# Fitting a nanobody to a DUF1653 protein

The site on this DUF1653 domain-containing protein from Saccharospirillum posed a mixed chemical problem. Aromatic side chains lay among basic and acidic ones, across both strands and loops, so a binder had to cover greasy surface without stranding a charge.

Target sequence: MGVSVAVVKPGIYQHFKGPTYRVIGLSRHSETEAPLVVYQCLYGDFDLWVRPLESFESQAEWEGEIVERFKWIQPLSEADWLALGKALASDSFSDSSNSEV

Starting nanobody: QVQLVESGGGSAQPGGSLRLSCAVSGSSGFPPAMGWFRQAPGKQRELVARIYQVNGKTNYADSVKGRFTISRDNGWNTVYLQSNSLKPEDSAVYYCNVELLRPGGDSDSDYWGQGTQVTVSS

Predicted complex (target, then binder):
């Protein structure tokens, strides 16, 4: 059935290249039922994103070593949950352009 | 749209100093690395210095070690190159380079400035 038995622990995670994220947990794509991790970037516009679970849990190669793509650092604090609540309540998905263009 | 604006180039005497700056704007990505490359006429573009956000690690070309220092502002919106003890062989067009990681993926894109000329008289 759509969601795997895997559980994504909420927390601050660090991507192997340095950036950090507030990870909320697991959701499902409504059409494909694919499991998606929901997170907020702690840089740039602080936007909310989703990422396939398999990709989130995958390993990466960094400087010749195999490392976790996203490493759990610490639980979300009360301030983190408040910030997520404010972001989720916002109507401000105003920029649909790719930042790389 | 990502924009990189270099400044601080110009002419210097041997033994002199210049401070190059590169301001990055228009990005919502994460810059895991910023740096400087240079290209002299008839030569290939070469790395001069690079700084990484992870632990502030730096990498320098052997030809500039001990003379050049790369740094950045706290927000990682500007990268600097303090170029001391300049030599005629340092004359080149210096290019800012910024690697940006997209929020939704692992893909990096490299962005390059227009270049700023550094000329060290002989």
């Amino acid at each position: 059935m759509g969601v795997s038995v895997a559980v994504v622990k909420p927390g601050i995670y660090q991507h192997f290249k340095g950036p950090t994220y507030r990870v909320i947990g697991l959701s499902r794509h409504s059409e494909t039922e694919a499991p998606l991790v929901v997170y907020q970037c702690l840089y740039g516009d602080f936007d909310l994103w989703v990422r396939p679970l398999e990709s989130f849990e995958s390993q990466a190669e960094w400087e010749g070593e195999i490392v976790e793509r996203f490493k759990w650092i610490q639980p979300l604090s009360e301030a983190d949950w408040l910030a997520l609540g404010k972001a989720l309540a916002s109507d401000s998905f105003s920029d649909s352009s790719n930042s790389e263009v | 749209q990502v924009q990189l604006v270099e400044s601080g180039g110009g002419s210097a005497q041997p033994g002199g100093s210049l401070r190059l700056s590169c301001a990055v704007s228009g990005s919502s990505g994460f810059p895991p690395a910023m740096g400087w490359f240079r290209q002299a006429p008839g030569k290939q573009r070469e790395l001069v210095a690079r700084i990484y956000q992870v632990n502030g690690k730096t990498n320098y070309a052997d030809s500039v070690k001990g003379r050049f220092t790369i740094s950045r502002d706290n927000g990682w919106n500007t990268v600097y190159l303090q170029s001391n003890s300049l030599k005629p062989e340092d004359s080149a067009v210096y290019y800012c380079n910024v690697e940006l990681l997209r929020p939704g993926g692992d893909s990096d894109s490299d962005y390059w400035g227009q270049g700023t000329q550094v000329t060290v008289s002989s």

Nothing was measured in a lab: every structure and outcome was a computed prediction. Numbering is sequential along each chain, not an antibody scheme. All substitutions were in the binder, and each mutant was built on and compared with the incumbent, the best design so far.

## E to L at position 99, Y to E at position 111

This CDR3 mutant ranked lower and had no reliable pose. The binder's E99 had formed a salt bridge with target K17, which leucine cannot do, while its Y111 had made no steady contact. Either substitution could have been responsible.

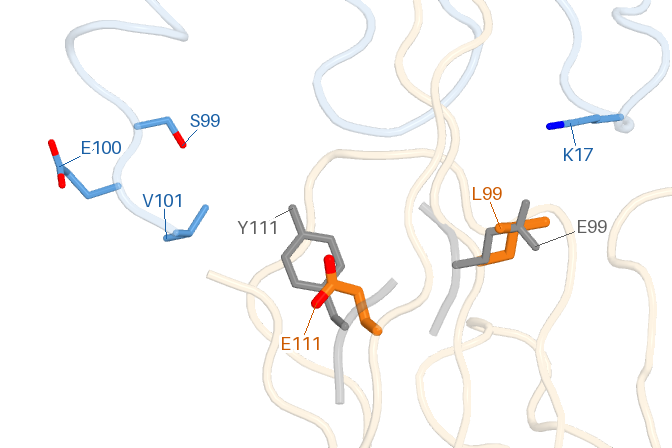
Substitutions at 99 and 111 near target K17, with old side chains gray, new ones orange and target residues blue. Each close-up shows one of several predicted models, with close polar atoms joined by dashes; only those that persist from model to model count as bonds in the text.

## G to I at position 104, S to E at position 107

Predicted binding was sharply reduced, and the pose became uncertain. In CDR3, G104 had grazed target Y39, W49 and R51, whereas S107 had no lasting contact. Branched isoleucine may have fitted poorly where glycine sat.

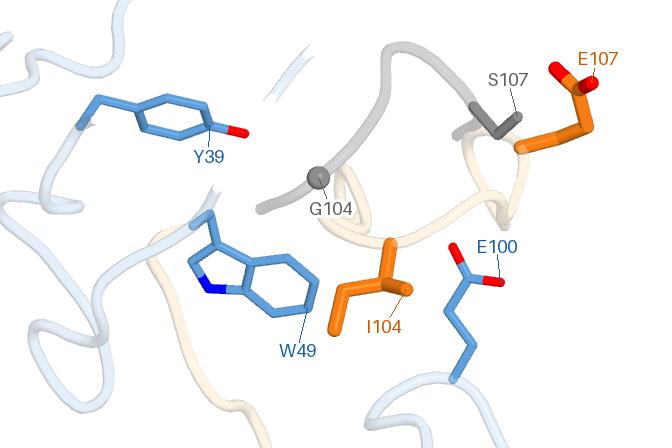
Substitutions at 104 and 107, overlaid on the incumbent's pose, with target Y39 and W49.

## S to D at position 28, R to G at position 102, G to N at position 104

Predicted binding was essentially unchanged, so the incumbent stayed. In CDR3, the backbones of G102 and N104 hydrogen-bonded to target Y43 and Y39, respectively, and N104 lay against target W49. CDR1's D28 bonded to target S96 but approached the like charge of target D45, perhaps offsetting those gains.

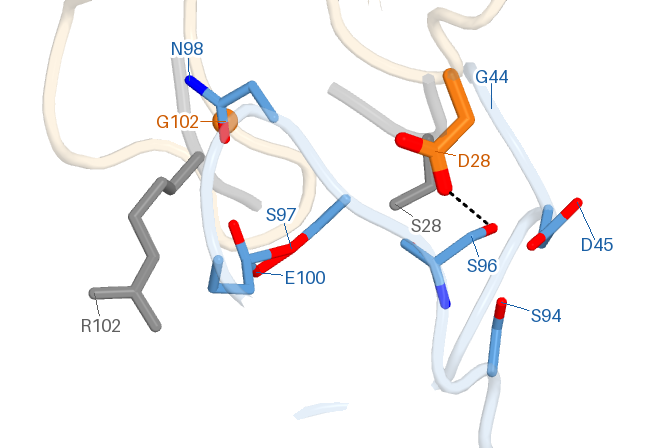
Substitutions at 28 and 102, with target G44, D45 and S96.

## R to H at position 102, S to A at position 107

The mutant ranked about level. The binder's R102 had only brushed target Y43, and histidine rested on target W49 instead. Position 107 still had no steady partner.

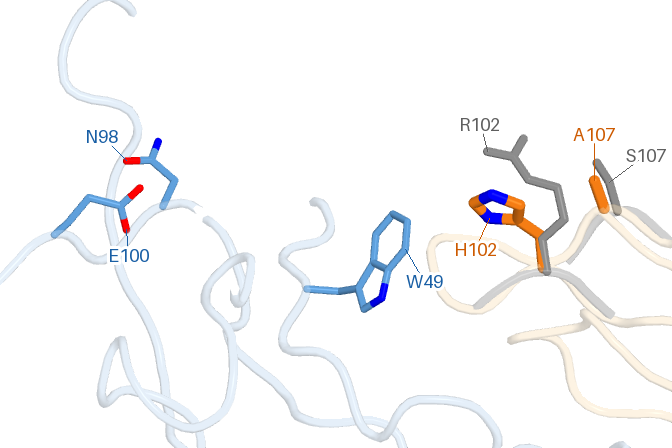
Substitutions at 102 and 107, with target W49.

## G to F at position 104, S to D at position 109

This CDR3 pair underperformed in silico, without a dependable pose. Position 109 had lacked steady contacts, so suspicion fell on the rigid ring at 104, which may have crowded target Y39 and W49.

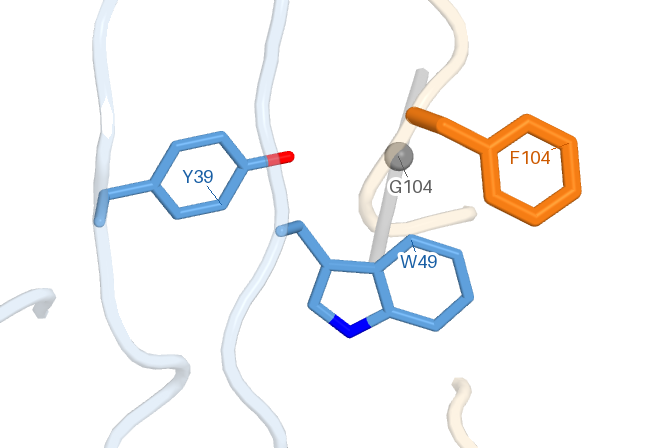
G to F at position 104, with target Y39 and W49.

## G to V at position 29, L to E at position 101, S to N at position 109

The predicted effect was strongly negative, and no pose was convincing. CDR3's L101 had nestled against target H15, K17 and P19, where a carboxylate might be costly to bury. The substitutions at 29, which had skimmed target Y43, and at 109 could also have contributed.

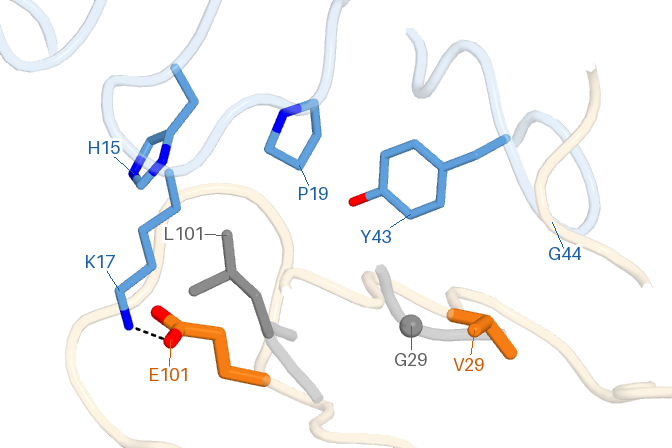
Substitutions at 101 and 29, with target H15, K17, P19 and Y43.

## S to I at position 28, K to N at position 57

These substitutions were expected to hurt, and left the placement uncertain. Neutral asparagine could not replace the salt bridge from CDR2's K57 to target E63. Isoleucine also put a hydrophobe where the binder's S28 had brushed acidic target D45.

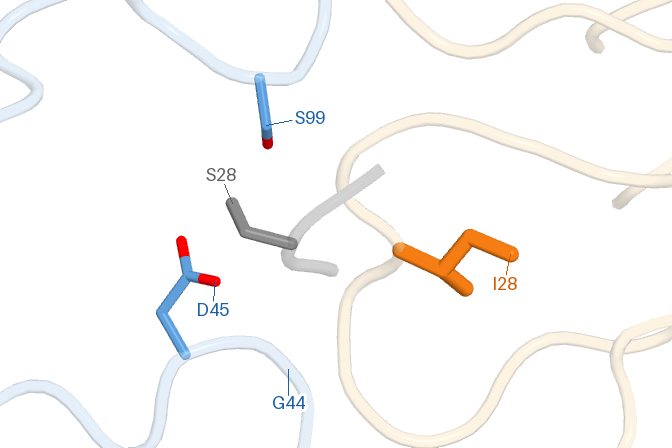
S to I at position 28, overlaid on the incumbent's pose, with target G44 and D45.

## R to L at position 102, G to K at position 104

The ranking scarcely moved. The binder's K104 leaned on target W49 and its V54 reached target G18, but its D106 lost a salt bridge to target R51. Leucine at 102 merely grazed target Y43, as arginine had.

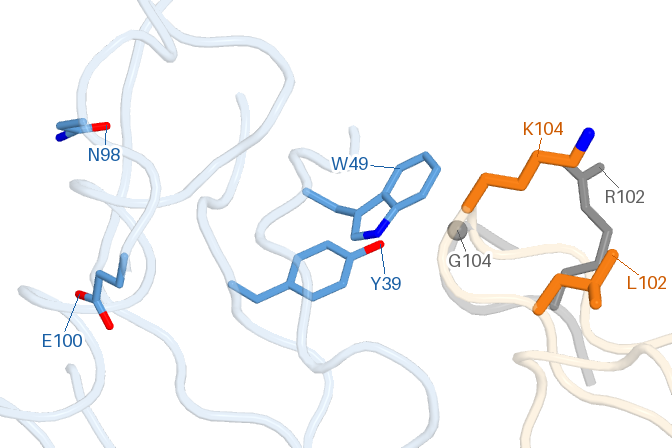
Substitutions at 104 and 102, with target Y39 and W49.

## G to S at position 26, F to L at position 30

This CDR1 mutant ranked far lower, with no trustworthy pose. Its F30 had covered target G18, P19 and Y43, while G26 had no steady contact. Altered packing or loop shape might explain the drop.

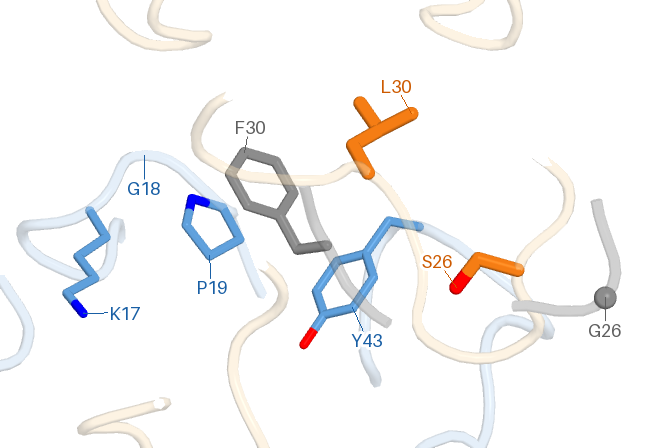
Substitutions at 30 and 26, overlaid on the incumbent's pose, with target G18, P19 and Y43.

## Y to R at position 52, V to S at position 54

This CDR2 mutant outperformed the incumbent in silico and replaced it. Tyrosine had found no steady partner, but arginine lay against target E63 and formed a salt bridge, a plausible source of the gain. Serine touched target K17 more lightly than valine had. The binder's D106 gained a backbone hydrogen bond to that lysine, while its P103 left target W49.

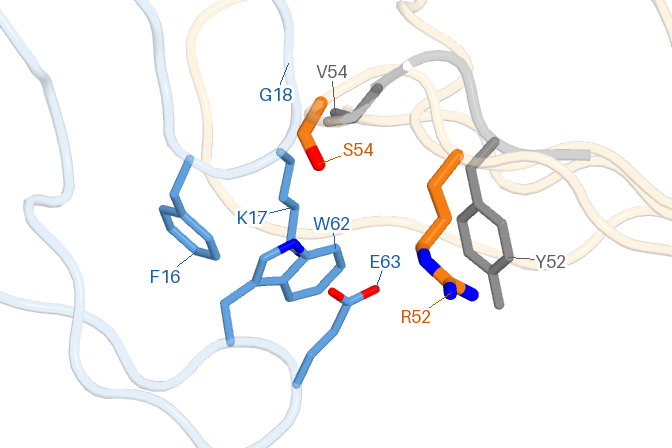
Substitutions at 54 and 52, with target K17, W62 and E63.

## P to A at position 32, A to I at position 33, T to I at position 58

Predicted binding improved, and all three were kept. Direct contacts explained little: CDR1's position 32 loosened its hold on target K17, and neither isoleucine touched the target steadily. The binder's R52 now rested on target W62, suggesting an indirect adjustment.

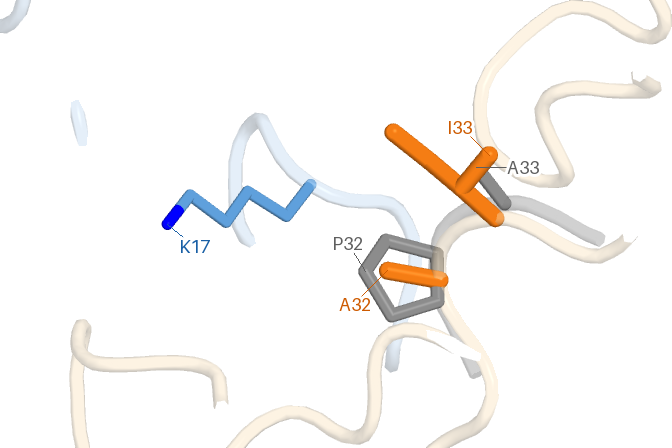
Substitutions at 32 and 33, with target K17.

## L to Q at position 101, G to Y at position 105, D to G at position 108

The mutant underperformed badly in silico and had no reliable pose. Together, these CDR3 substitutions removed hydrophobic packing on target K17 and P19, added bulk near target H15, Y21 and R51, and deleted an acid paired with target K17. Their effects could not be separated.

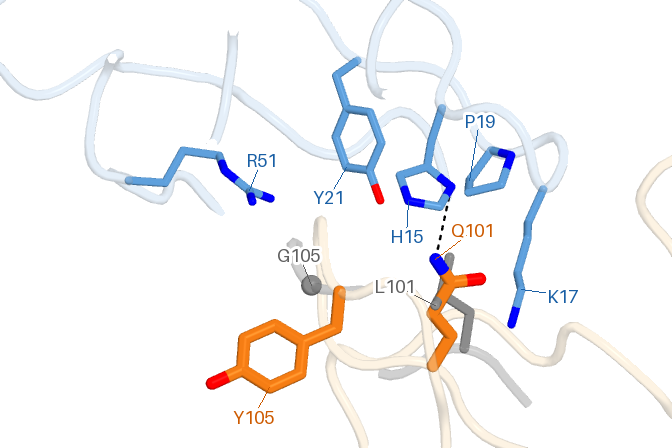
Substitutions at 101 and 105, with target H15, K17, P19 and R51.

## G to M at position 29, R to Y at position 52, G to T at position 104

Predicted binding fell steeply. Restoring tyrosine at 52 forfeited that position's salt bridge to target E63, although the binder's K57 regained one. Threonine at 104 traded backbone hydrogen bonds with target Y39 and Y43 for one with target R51. The binder's D106 lost hydrogen bonds to target H15 and K17, suggesting a displaced CDR3.

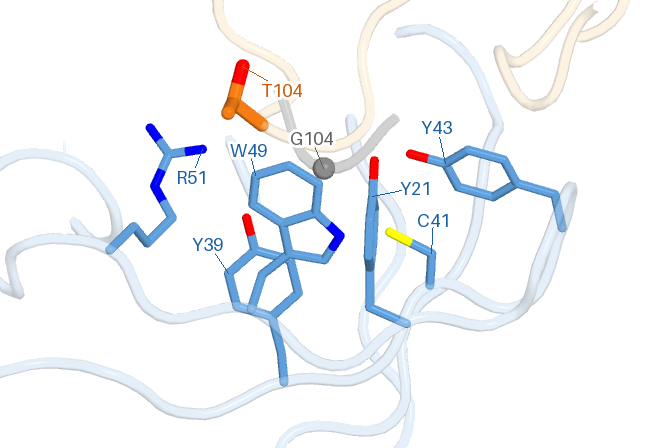
G to T at position 104, with target Y39, Y43, W49 and R51.

## F to Y at position 30, L to V at position 101, G to F at position 105

The predicted effect was negative. Tyrosine and valine kept their predecessors' contacts, and the backbone at 105 bonded to target R51. However, the binder's G104 lost its hydrogen bond to target Y43, and its D106 those to target H15 and K17. Replacing glycine may have distorted the loop.

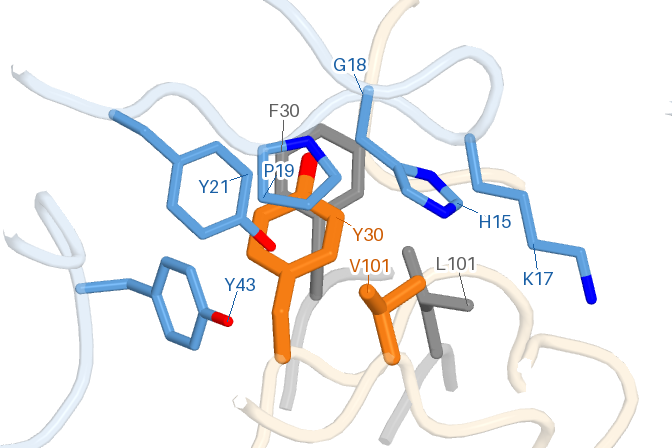
Substitutions at 30 and 101, with target H15, K17, P19 and Y43.

## G to D at position 29, G to S at position 105

The mutant ranked much lower. Both new side chains made only glancing contact, with target Y43 and R51 respectively. The binder's G104 again lost its bond to target Y43, and its R52 no longer lay against target E63. One or both glycines may have mattered for backbone freedom.

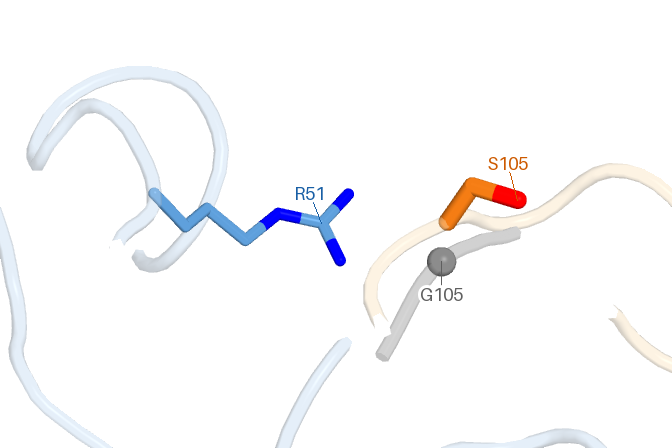
G to S at position 105, with target R51.

## F to R at position 30, A to D at position 32

These CDR1 substitutions were expected to hurt considerably, and the pose was unresolved. They introduced charges where the binder had covered uncharged target G18, P19 and Y43 and grazed target K17. Stripping water from those charges may have been too costly.

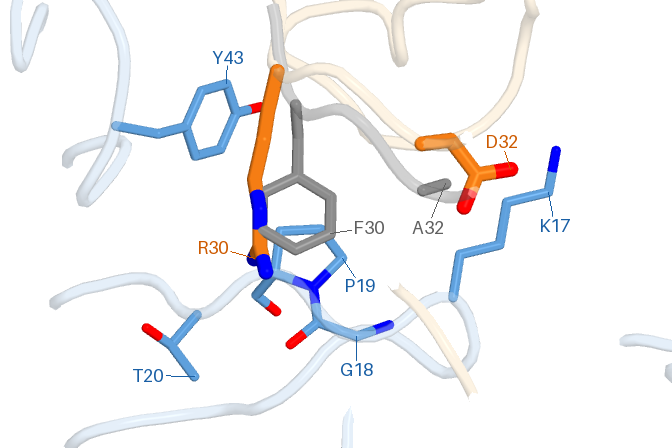
Substitutions at 30 and 32, with target K17, G18, P19 and Y43.

## S to T at position 28, S to D at position 109

The mutant ranked higher and became the incumbent. Threonine sat against target D45 as serine had, and position 109 remained without a steady partner, so direct contacts offered no explanation. Elsewhere, the binder's L101 gained packing on target H15, and its D108 on target K17.

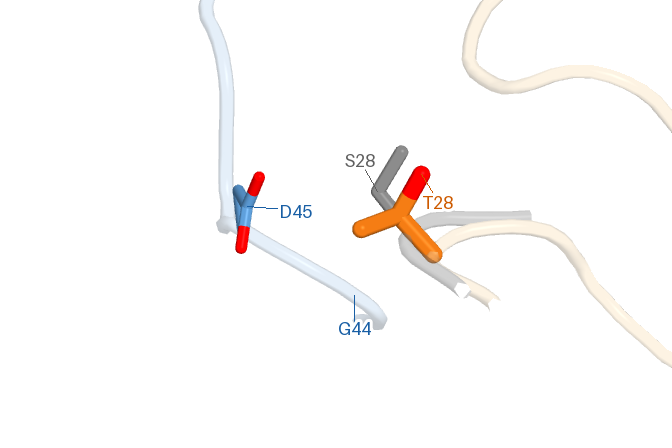
S to T at position 28, with target G44 and D45.

## R to K at position 52, D to Y at position 108

Predicted binding was reduced. Lysine preserved arginine's contacts with target W62 and E63, but tyrosine gave up the packing and salt bridge to target K17. The binder's R50 also lost its salt bridge to target E63, and its L101 and G104 lost contact with target H15 and R51, respectively.

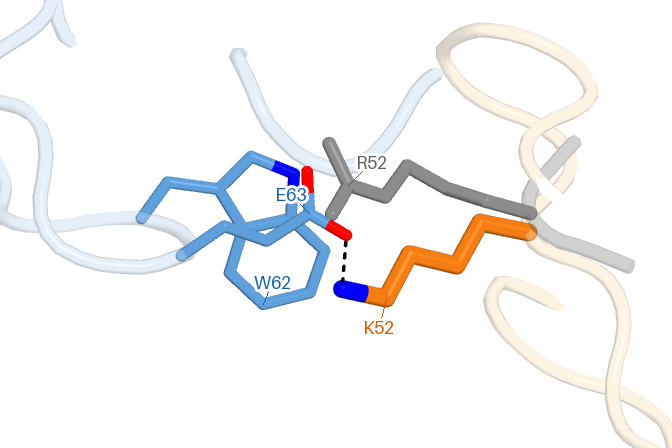
R to K at position 52, with target W62 and E63.

## F to S at position 30, D to T at position 108

The predicted effect was positive, and both were kept. Serine still touched target P19 and Y43, while threonine lay against target K17 without a salt bridge. The binder's A32 now reached target K17 and W62, and its Q53 took over target G18. Removing the ring may have let these loops settle closer.

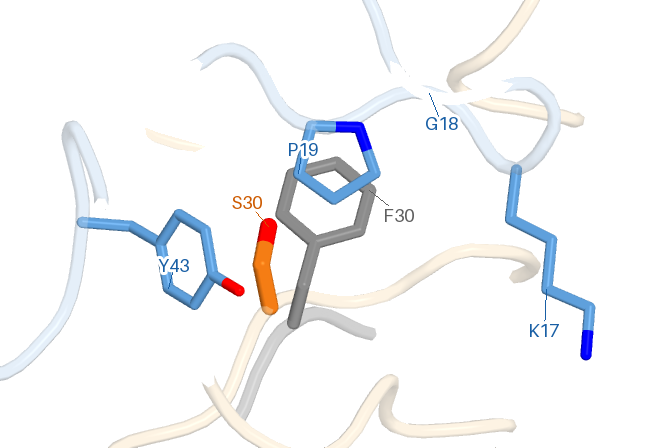
F to S at position 30, with target K17, G18, P19 and Y43.

## The final design

This last incumbent was the best overall, ranking far above the start with a confidently predicted interface.

Final sequence: QVQLVESGGGSAQPGGSLRLSCAVSGSTGSPAIMGWFRQAPGKQRELVARIRQSNGKINYADSVKGRFTISRDNGWNTVYLQSNSLKPEDSAVYYCNVELLRPGGDSTDDYWGQGTQVTVSS

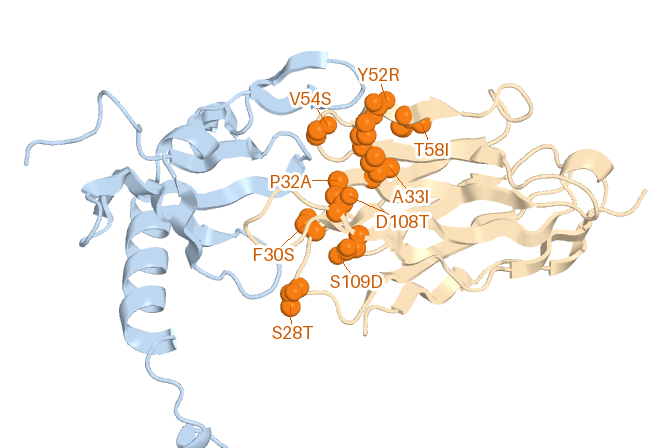
The final complex, with the target pale blue, the binder pale orange and side chains differing from the start as orange spheres.

## What the target wanted

The predictions favored a CDR3 with hydrophobic L101 on target H15 and P19, and P103 on target W49. Glycines at 104 and 105 offered backbone hydrogen bonds to target H15, Y39, Y43 and R51, while an acid at 106 paired with target R51 and R69. Positions 102 and 107 looked permissive.

On the other loops, they favored arginines at 50 and 52 facing target E63, serine at 54 bonding to target Q14 and W62, and isoleucine at 33 against that tryptophan. Small residues at 30, 32 and 108 suited the surface around target K17 and P19, and neither the ring at 30 nor the acid at 108 was essential.

They disfavored replacing the binder's G29, L101 or G105, putting I, T or F at 104, and adding charges at 30 and 32. Because substitutions always came in groups, each of these preferences remained an inference.